Designing a helical minibinder for perosamine synthetase

A loop tryptophan, with its broad aromatic ring, is the landmark of this site on perosamine synthetase from Halobacteria. The sequence shown may be just one domain of the enzyme.

Target: MIPVAEPWITDHELDYVTDCVERAWISPKGNYVEEFEDKFASFVGTEYAFATSSGTSALHLSLVAADIGPGDEVIVPDLTWIACGNVVEFCGADPVFVDVTAETFTLDPQAVKDAITDSTAAIMPVHLYGHPSNMEPLLDIADEHDLFVVEDAAEAHGAEYRGSPVGSIGDVGCFSFYGNKILTTGQGGMITTDDDELADLITLYRRDGMSRDRKYYHEVVGYNYRLTNMQAAVGVAQVERADEILEEKRRVAETYREKLADAPVRFQSEPDWSTPTYWMNAPVFESAEVRNAVVDALEDADVETRPLFYPLHDQPPYRGRNRTSPTTSVDLYARGMNLPSGPLLKTDEIEVVCRAVLNGINNA

The starting binder has 83 residues and meets the target through two helices: GSSSDFEEYAKLYEEAEEESQEEFEEFAEEAAEKYQEMKKNGGDKESSKEFRKELLALLREYMRRMYEIYEAFDELFEEKTKR

Co-folded model of the target and the binder:
Amino acid sequence: MIPVAEPWITDHELDYVTDCVERAWISPKGNYVEEFEDKFASFVGTEYAFATSSGTSALHLSLVAADIGPGDEVIVPDLTWIACGNVVEFCGADPVFVDVTAETFTLDPQAVKDAITDSTAAIMPVHLYGHPSNMEPLLDIADEHDLFVVEDAAEAHGAEYRGSPVGSIGDVGCFSFYGNKILTTGQGGMITTDDDELADLITLYRRDGMSRDRKYYHEVVGYNYRLTNMQAAVGVAQVERADEILEEKRRVAETYREKLADAPVRFQSEPDWSTPTYWMNAPVFESAEVRNAVVDALEDADVETRPLFYPLHDQPPYRGRNRTSPTTSVDLYARGMNLPSGPLLKTDEIEVVCRAVLNGINNA
Amino acid sequence: GSSSDFEEYAKLYEEAEEESQEEFEEFAEEAAEKYQEMKKNGGDKESSKEFRKELLALLREYMRRMYEIYEAFDELFEEKTKR
């Protein structure tokens, strides 16, 4: 079976994990969590990075640090992973699911502008499948309305908007190191920011609310969202290899686009402001019937497939609650899918996938 | 209604995160055991090569189990919200 995603683990990761095992039995020297944070801050180009237990906890802590709570609304794209809505609910706030553009699958700035009310407190741009959101108009809206901007970059390690790394553009960036992400620690997350006050609040809340100056004295009710030292050791190796991993992600994406160039299929567009990192290759077909025939052909060829994320406004926990009417997210879900996108995919495996895609199109 | 359904979702998600931490702890313990076995065999070139092969397999299995925990959670939650 050709899998959708596969982590790339080498001797480099093993060297750091072995060192971590030795330190657990002899002497704890060095702090891989702090080293991972420092290297990741450098990778994104922010002053601070704070490792968390997951991408979900990174998002949640960022909203808590921004004082998002009851009575607040947070604008979330309708096409994304459900955790983006769930963390808003965890704060006691209300997610407002807003449509995306058909071209990039990311927040539509006009739909955001139309959704703003006196209750709106934040915008959550999601860099979906590794493609940056169109940040400049979103920042303009946030400045006009005094909104907090949290970038969900969980799927977009190393992506750039007009030469700026994602996660360095909003008030905070949030990343995931879940097993199928571009960079992985098996499970983990990161918050990035340049803001000194947010950095202090994130540190406080991540440590169960424990005071920096007074052990076991808790200034607030906080969370145990910390990354372990061994997970961070894998993370250090992954960040050090990021250019190598990203080069292979680009190779896979370029190969798909080349082999499917004459087919009636499109991927996320790449406007001049976008440098994507292709966590997933997400083709959109002419109809839902064609998409279904392609999925069937891929399964017959022993190729793993994934649907796009289901529109959040129609997810059971949120159904009937949303005050906007997204339509592009619904159309993209019906006609799109994810193809195998791991960095280890060989050219002959990509050829098998593309042949099955073309067979599915022809048999529709 | 929906706030009660979401509280159940939040509980199930916390259970998945707890399970993922347990799987990490099992991986870490087994890695330490394999390291000690390698040291008991003298830490020679053959033993070190075997340890690294086993460690690679353990790390890959750990990452696969992380993926499976959250897939199983999603399936269970979807089934509960239908009711």

All structures here are models, and every effect on binding comes from computation rather than experiment. Each round alters the best design so far and is compared with it.

1. Round one puts tyrosine in place of the binder's Leu55, which sits on the second helix against the target's Leu14 and Val17. The substitution is strongly disfavored by the calculation and is dropped. No reliable model of the complex emerges, but a rigid, polar-tipped ring may suit this aliphatic surface poorly.

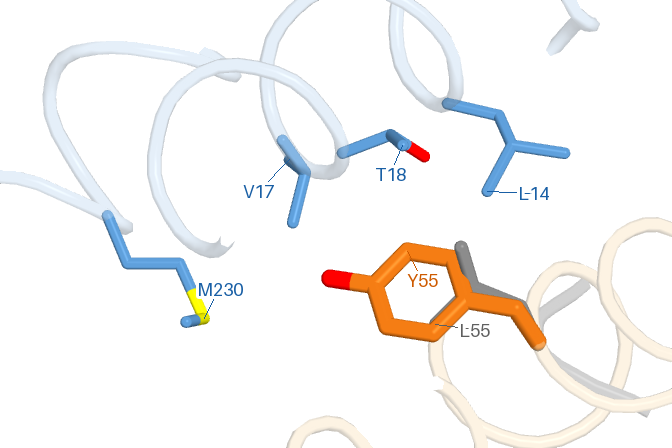
Tyrosine in place of Leu55 near the target's Leu14, Val17 and Thr18, with the old side chain gray, the new one orange and target residues blue. Throughout, dashed lines are the polar contacts of just the one model drawn; the text goes by what most predictions agree on, which may be fewer bonds.

2. Next comes tryptophan in place of the same Leu55, again giving up the leucine's contact with target Leu14 and Val17. The calculation disfavors it, and leucine stays. The binder's placement is again uncertain, so a mismatch in shape is only an inference.

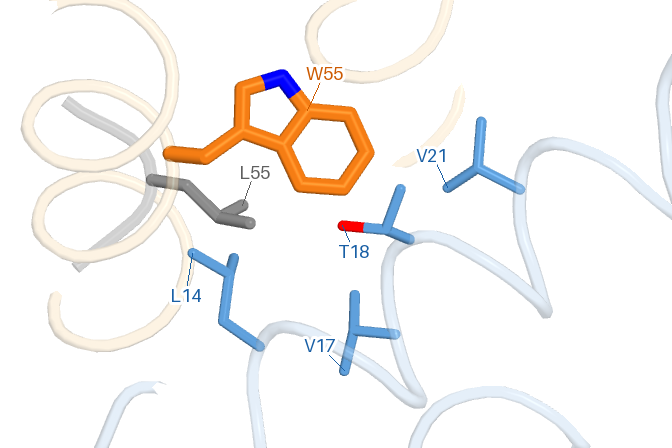
Tryptophan in place of Leu55, with the target's Leu14, Val17, Thr18 and Val21.

3. The binder takes tryptophan in place of Tyr13, which hydrogen-bonds to target Thr56 from the first helix, and isoleucine in place of Phe77, which rests on target Pro317 from the second. The calculation is indifferent, and neither is kept. Trp13 lies against Thr56 without the hydrogen bond, while Ile77 only grazes target Gln315. Those original contacts may contribute little.

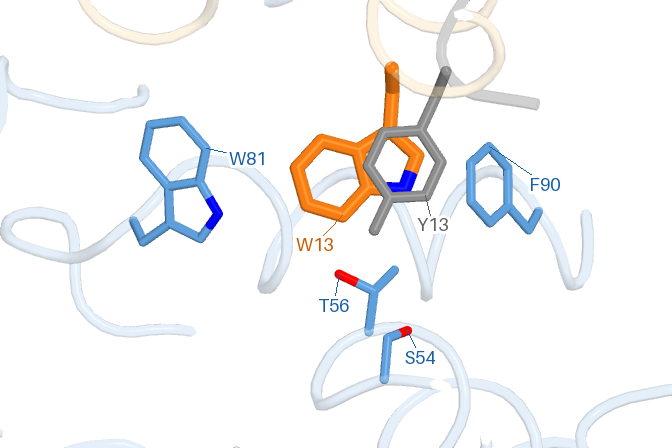
Tryptophan in place of Tyr13, with the target's Ser54, Thr56, Trp81 and Phe90.

4. This round tries glutamate in place of Asp74, a second-helix residue lying against the target's landmark Trp81. Predicted binding is about the same, so aspartate remains. Glu74 touches the same ring with the same charge, and its extra methylene apparently adds little.

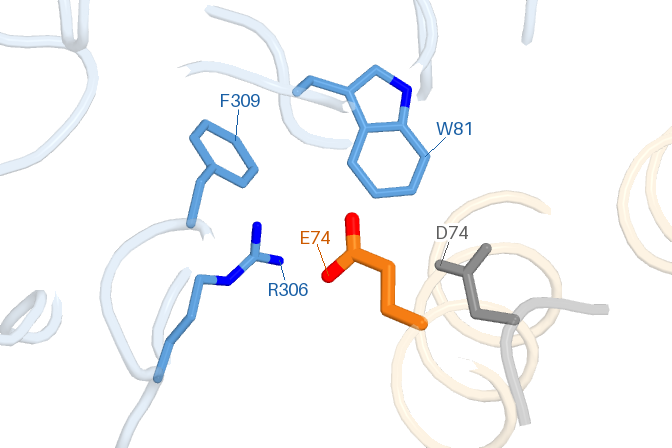
Glutamate in place of Asp74, with the target's Trp81, Arg306 and Phe309.

5. Tryptophan in place of Leu56, which touches target Leu14 from the second helix, is paired with glutamate in place of Asp74, beside target Trp81. The pair is favored by the calculation and enters the best design so far. Trp56 spreads over the target's Ile9, Thr10 and Leu14, while Glu74 stays on Trp81. Since Glu74 alone is neutral, the gain probably comes from the indole covering more nonpolar surface.

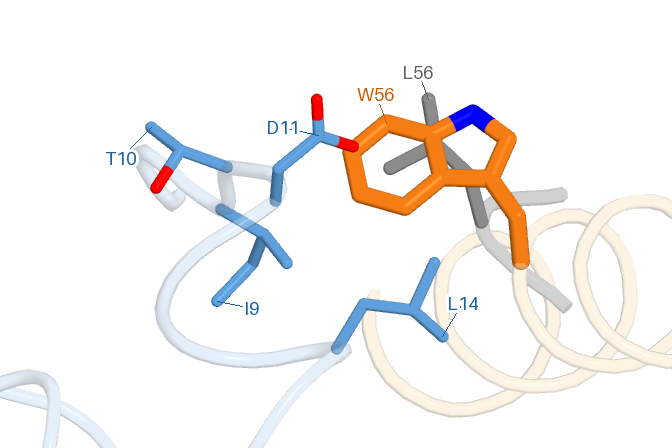
Tryptophan in place of Leu56, with the target's Ile9, Thr10, Asp11 and Leu14.

6. The first helix receives glutamine in place of Ala10, which brushes target Phe90, and asparagine in place of Glu17, now only loosely touching target Ser54 and Gln187. The calculation shows no real preference, and both are set aside. Gln10 settles against Phe90 and Asn17 has no lasting partner, suggesting that little is at stake at either position.

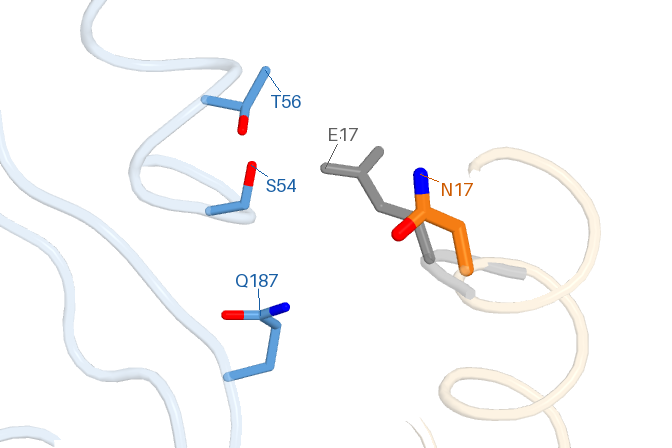
Asparagine in place of Glu17, with the target's Ser54, Thr56 and Gln187.

7. The same lightly engaged positions take glycine in place of Ala10 and leucine in place of Glu17, along with lysine in place of Ala16, which has no regular target contact. The result is a tie, and none is retained. Gly10 and Lys16 stay clear of the target and Leu17 skims its Gln187, so these side chains seem peripheral.

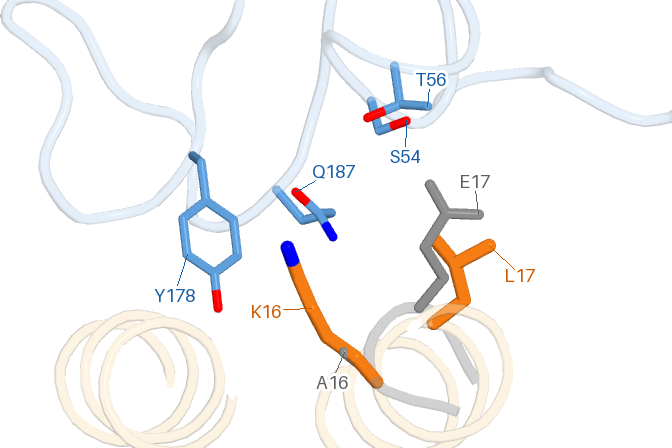
Leucine in place of Glu17 and lysine in place of Ala16, with the target's Ser54, Thr56, Tyr178 and Gln187.

8. The second helix gets arginine in place of Ser48, histidine in place of Glu78 and alanine in place of Thr81. Ser48 has no settled partner, Glu78 grazes target Pro307, and Thr81 touches target Tyr310 and hydrogen-bonds to Gln315. The calculation favors the set, and all three carry forward. Arg48 forms a salt bridge with target Glu22, His78 lightly meets Leu308 and Tyr310, and Ala81 keeps only the Tyr310 contact. The new charge pair is a plausible cause, though no substitution is isolated.

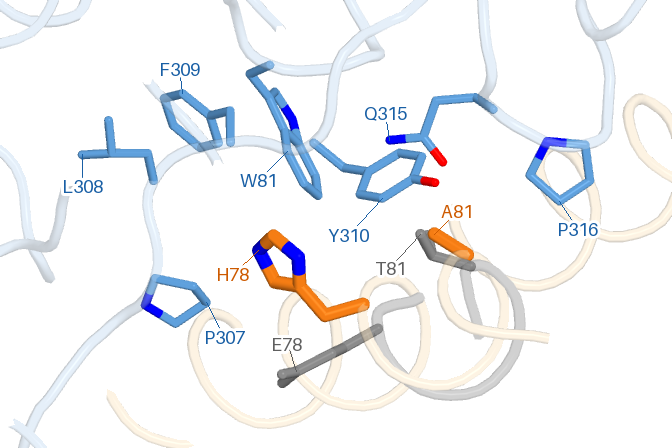
Alanine in place of Thr81 and histidine in place of Glu78, with target residues including Pro307, Leu308, Tyr310 and Gln315.

9. Here the second helix has isoleucine in place of Arg52 and serine in place of Tyr62. Arg52 forms salt bridges with the target's Asp11 and Asp15 and leans on Leu14, while Tyr62 hydrogen-bonds to target Gln231. Strongly disfavored by the calculation, the pair is discarded. Ile52 hardly reaches target Leu14 and Thr18, and Ser62 loses touch. Either loss of polar contact could be responsible.

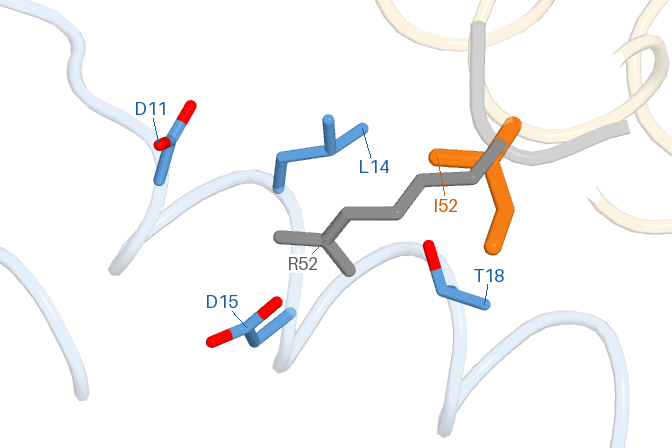
Isoleucine in place of Arg52, with the target's Asp11, Leu14, Asp15 and Thr18.

10. This round combines isoleucine in place of Ser2, tyrosine in place of Met63 and serine in place of Glu71. Ser2, in the binder's opening loop, touches target Pro317. On the second helix, Met63 nestles among target Pro7, Ile9 and Thr184 to Gly186, while Glu71 bonds with target Asn180 and Arg306 but lies near the like-charged Glu304. The calculation heavily disfavors the combination, which is dropped. Ile2 adds target Arg321, Tyr63 loses Pro7 but hydrogen-bonds to the Thr184 backbone, and Ser71 merely brushes target Tyr178. A stiff ring may fit worse than flexible methionine, but the effects cannot be separated.

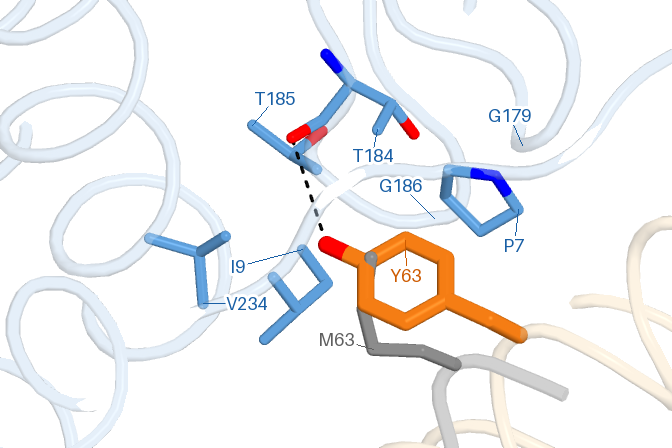
Tyrosine in place of Met63, with target residues including Pro7, Ile9, Thr184, Thr185 and Gly186.

11. Methionine in place of Glu17 changes a binder residue that currently hydrogen-bonds to target Gln187. The calculation registers little difference, and glutamate stays. Met17 lies against the target's Gln187 and Tyr223, perhaps trading the hydrogen bond for packing of similar worth.

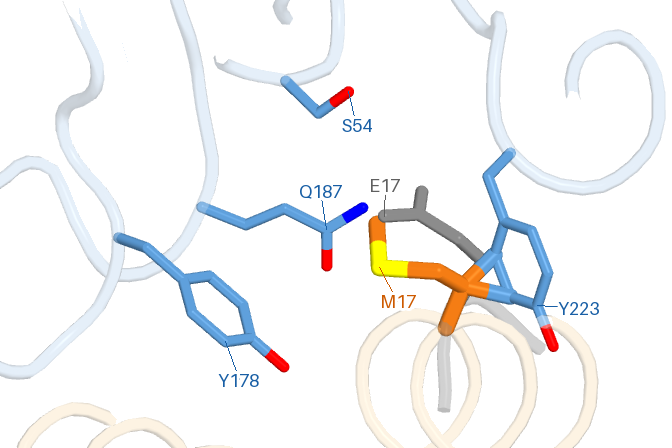
Methionine in place of Glu17, with the target's Ser54, Tyr178, Gln187 and Tyr223.

12. The binder now carries tryptophan in place of Arg52, the partner of target Asp11, Asp15 and Leu14. This is sharply disfavored by the calculation, so arginine remains. Trp52 touches Asp11 and Leu14 but forms no salt bridge. Together with round nine, this suggests that nonpolar bulk cannot replace positive charge beside these aspartates.

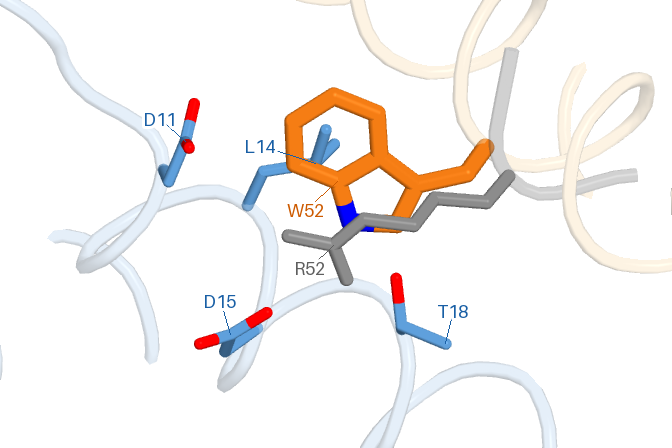
Tryptophan in place of Arg52, with the target's Asp11, Leu14, Asp15 and Thr18.

13. The second helix takes tryptophan in place of Tyr70, aspartate in place of Glu71 and valine in place of His78. On the target, the old residues respectively touch Tyr178, bond with Asn180 and Arg306, and skim Leu308 and Tyr310. Neither version is favored by the calculation, so nothing carries forward. Trp70 adds target Gln187, Asp71 trades its predecessor's bonds for a backbone hydrogen bond with Tyr178, and Val78 rests on Pro307. Gains and losses may cancel.

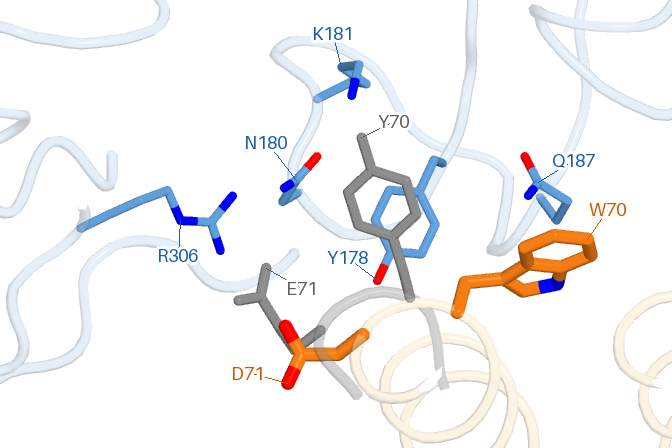
Tryptophan in place of Tyr70 and aspartate in place of Glu71, with the target's Tyr178, Asn180, Lys181, Gln187 and Arg306.

14. The substitutions are proline in place of Ser2, beside target Pro317; tyrosine in place of Glu17, bonded to target Gln187; and isoleucine in place of Trp56, which covers target Ile9, Thr10 and Leu14. The calculation disfavors the group, and it is not kept. Pro2 shifts to target Arg321, Tyr17 meets Ser53 and Gln187, and Ile56 no longer reaches Ile9. Reduced coverage at position 56 would agree with round five, although the other changes may contribute.

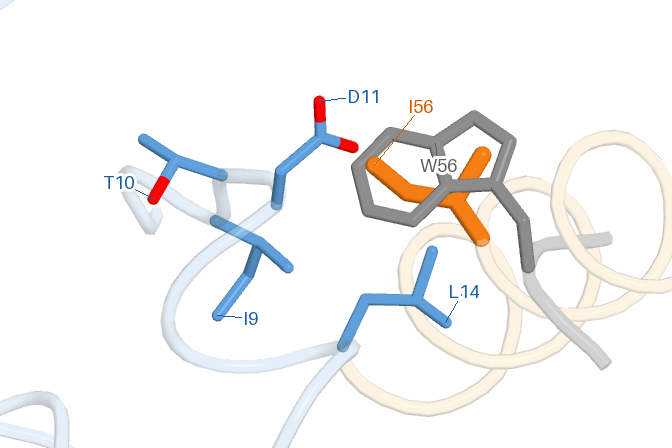
Isoleucine in place of Trp56, with the target's Ile9, Thr10, Asp11 and Leu14.

15. Methionine in place of Glu71 alters the binder residue that hydrogen-bonds to target Asn180 and pairs with Arg306, close to Glu304. The substitution is favored by the calculation and joins the best design so far. Met71 lies against target Val4 and Asn180, and farther away the binder's Tyr13 gains a hydrogen bond to target Trp81. Relief of charge repulsion, together with nonpolar packing that serine or aspartate could hardly supply, probably outweighs the lost bonds.

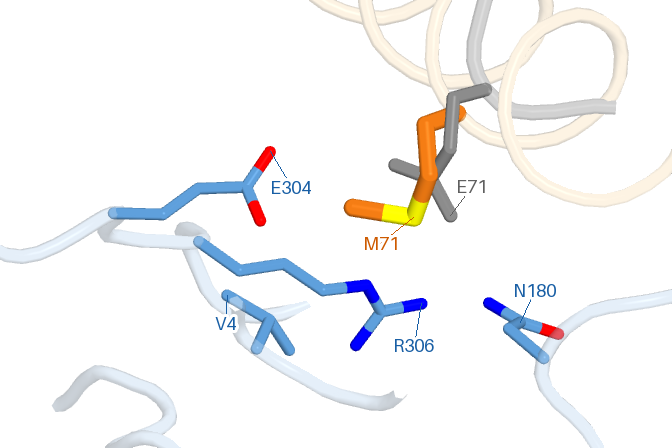
Methionine in place of Glu71, with the target's Val4, Asn180, Glu304 and Arg306.

16. This round tests phenylalanine in place of Leu55, now resting on target Leu14, Val17 and Thr18. The calculation strongly disfavors it, and leucine is retained. Phe55 keeps those neighbors and adds target Val21, so its own contacts do not explain the result. Elsewhere, binder Leu59 loses target Val17 and binder Tyr13 loses target Trp81, hinting that an aromatic ring here disturbs the binder's seating.

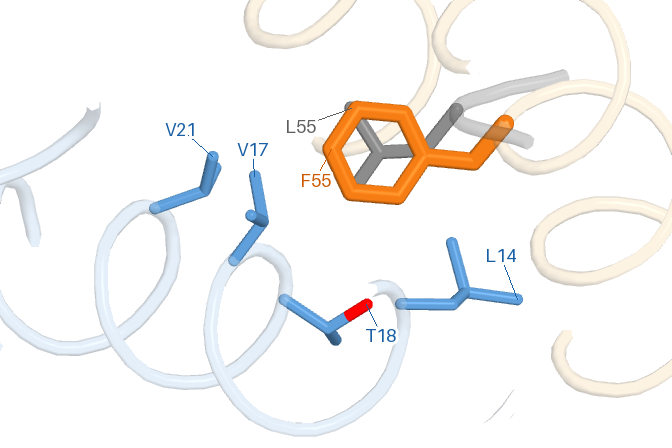
Phenylalanine in place of Leu55, with the target's Leu14, Val17, Thr18 and Val21.

The best design overall comes from round fifteen and carries the substitutions Arg48, Trp56, Met71, Glu74, His78 and Ala81. Its interface is modelled with confidence, and the calculation strongly favors it over the start.

Final design: GSSSDFEEYAKLYEEAEEESQEEFEEFAEEAAEKYQEMKKNGGDKESRKEFRKELWALLREYMRRMYEIYMAFEELFHEKAKR

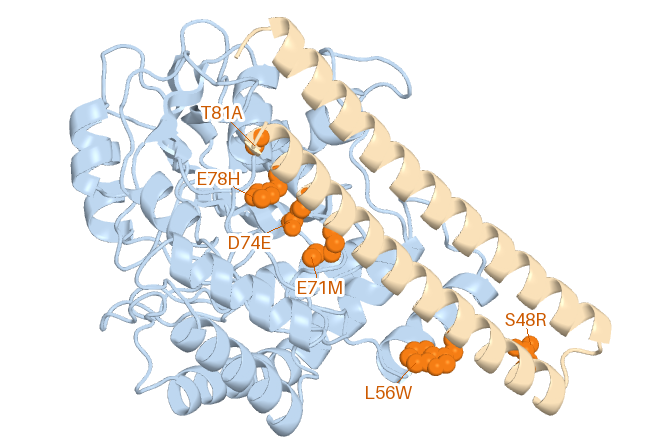
The whole final complex, with the target pale blue, the binder pale orange and side chains that differ from the start as orange spheres.

For this target, the predictions favor a second helix that matches shape and charge closely. Binder position 55 calls for leucine against target Leu14 and Val17, whereas position 56 benefits from a broad tryptophan across Ile9, Thr10 and Leu14. Position 52 needs arginine's charge beside target Asp11 and Asp15, and position 71 prefers neutral, flexible methionine near target Val4 and Glu304. Arg48 facing target Glu22, and keeping the binder's Tyr62 and Met63, are supported only by combined substitutions. Positions 10 and 17 appear tolerant, and either acidic residue serves at 74. The predictions advise against aromatic rings at 55, nonpolar replacements at 52 and, less firmly, a smaller side chain at 56 or a negative charge at 71.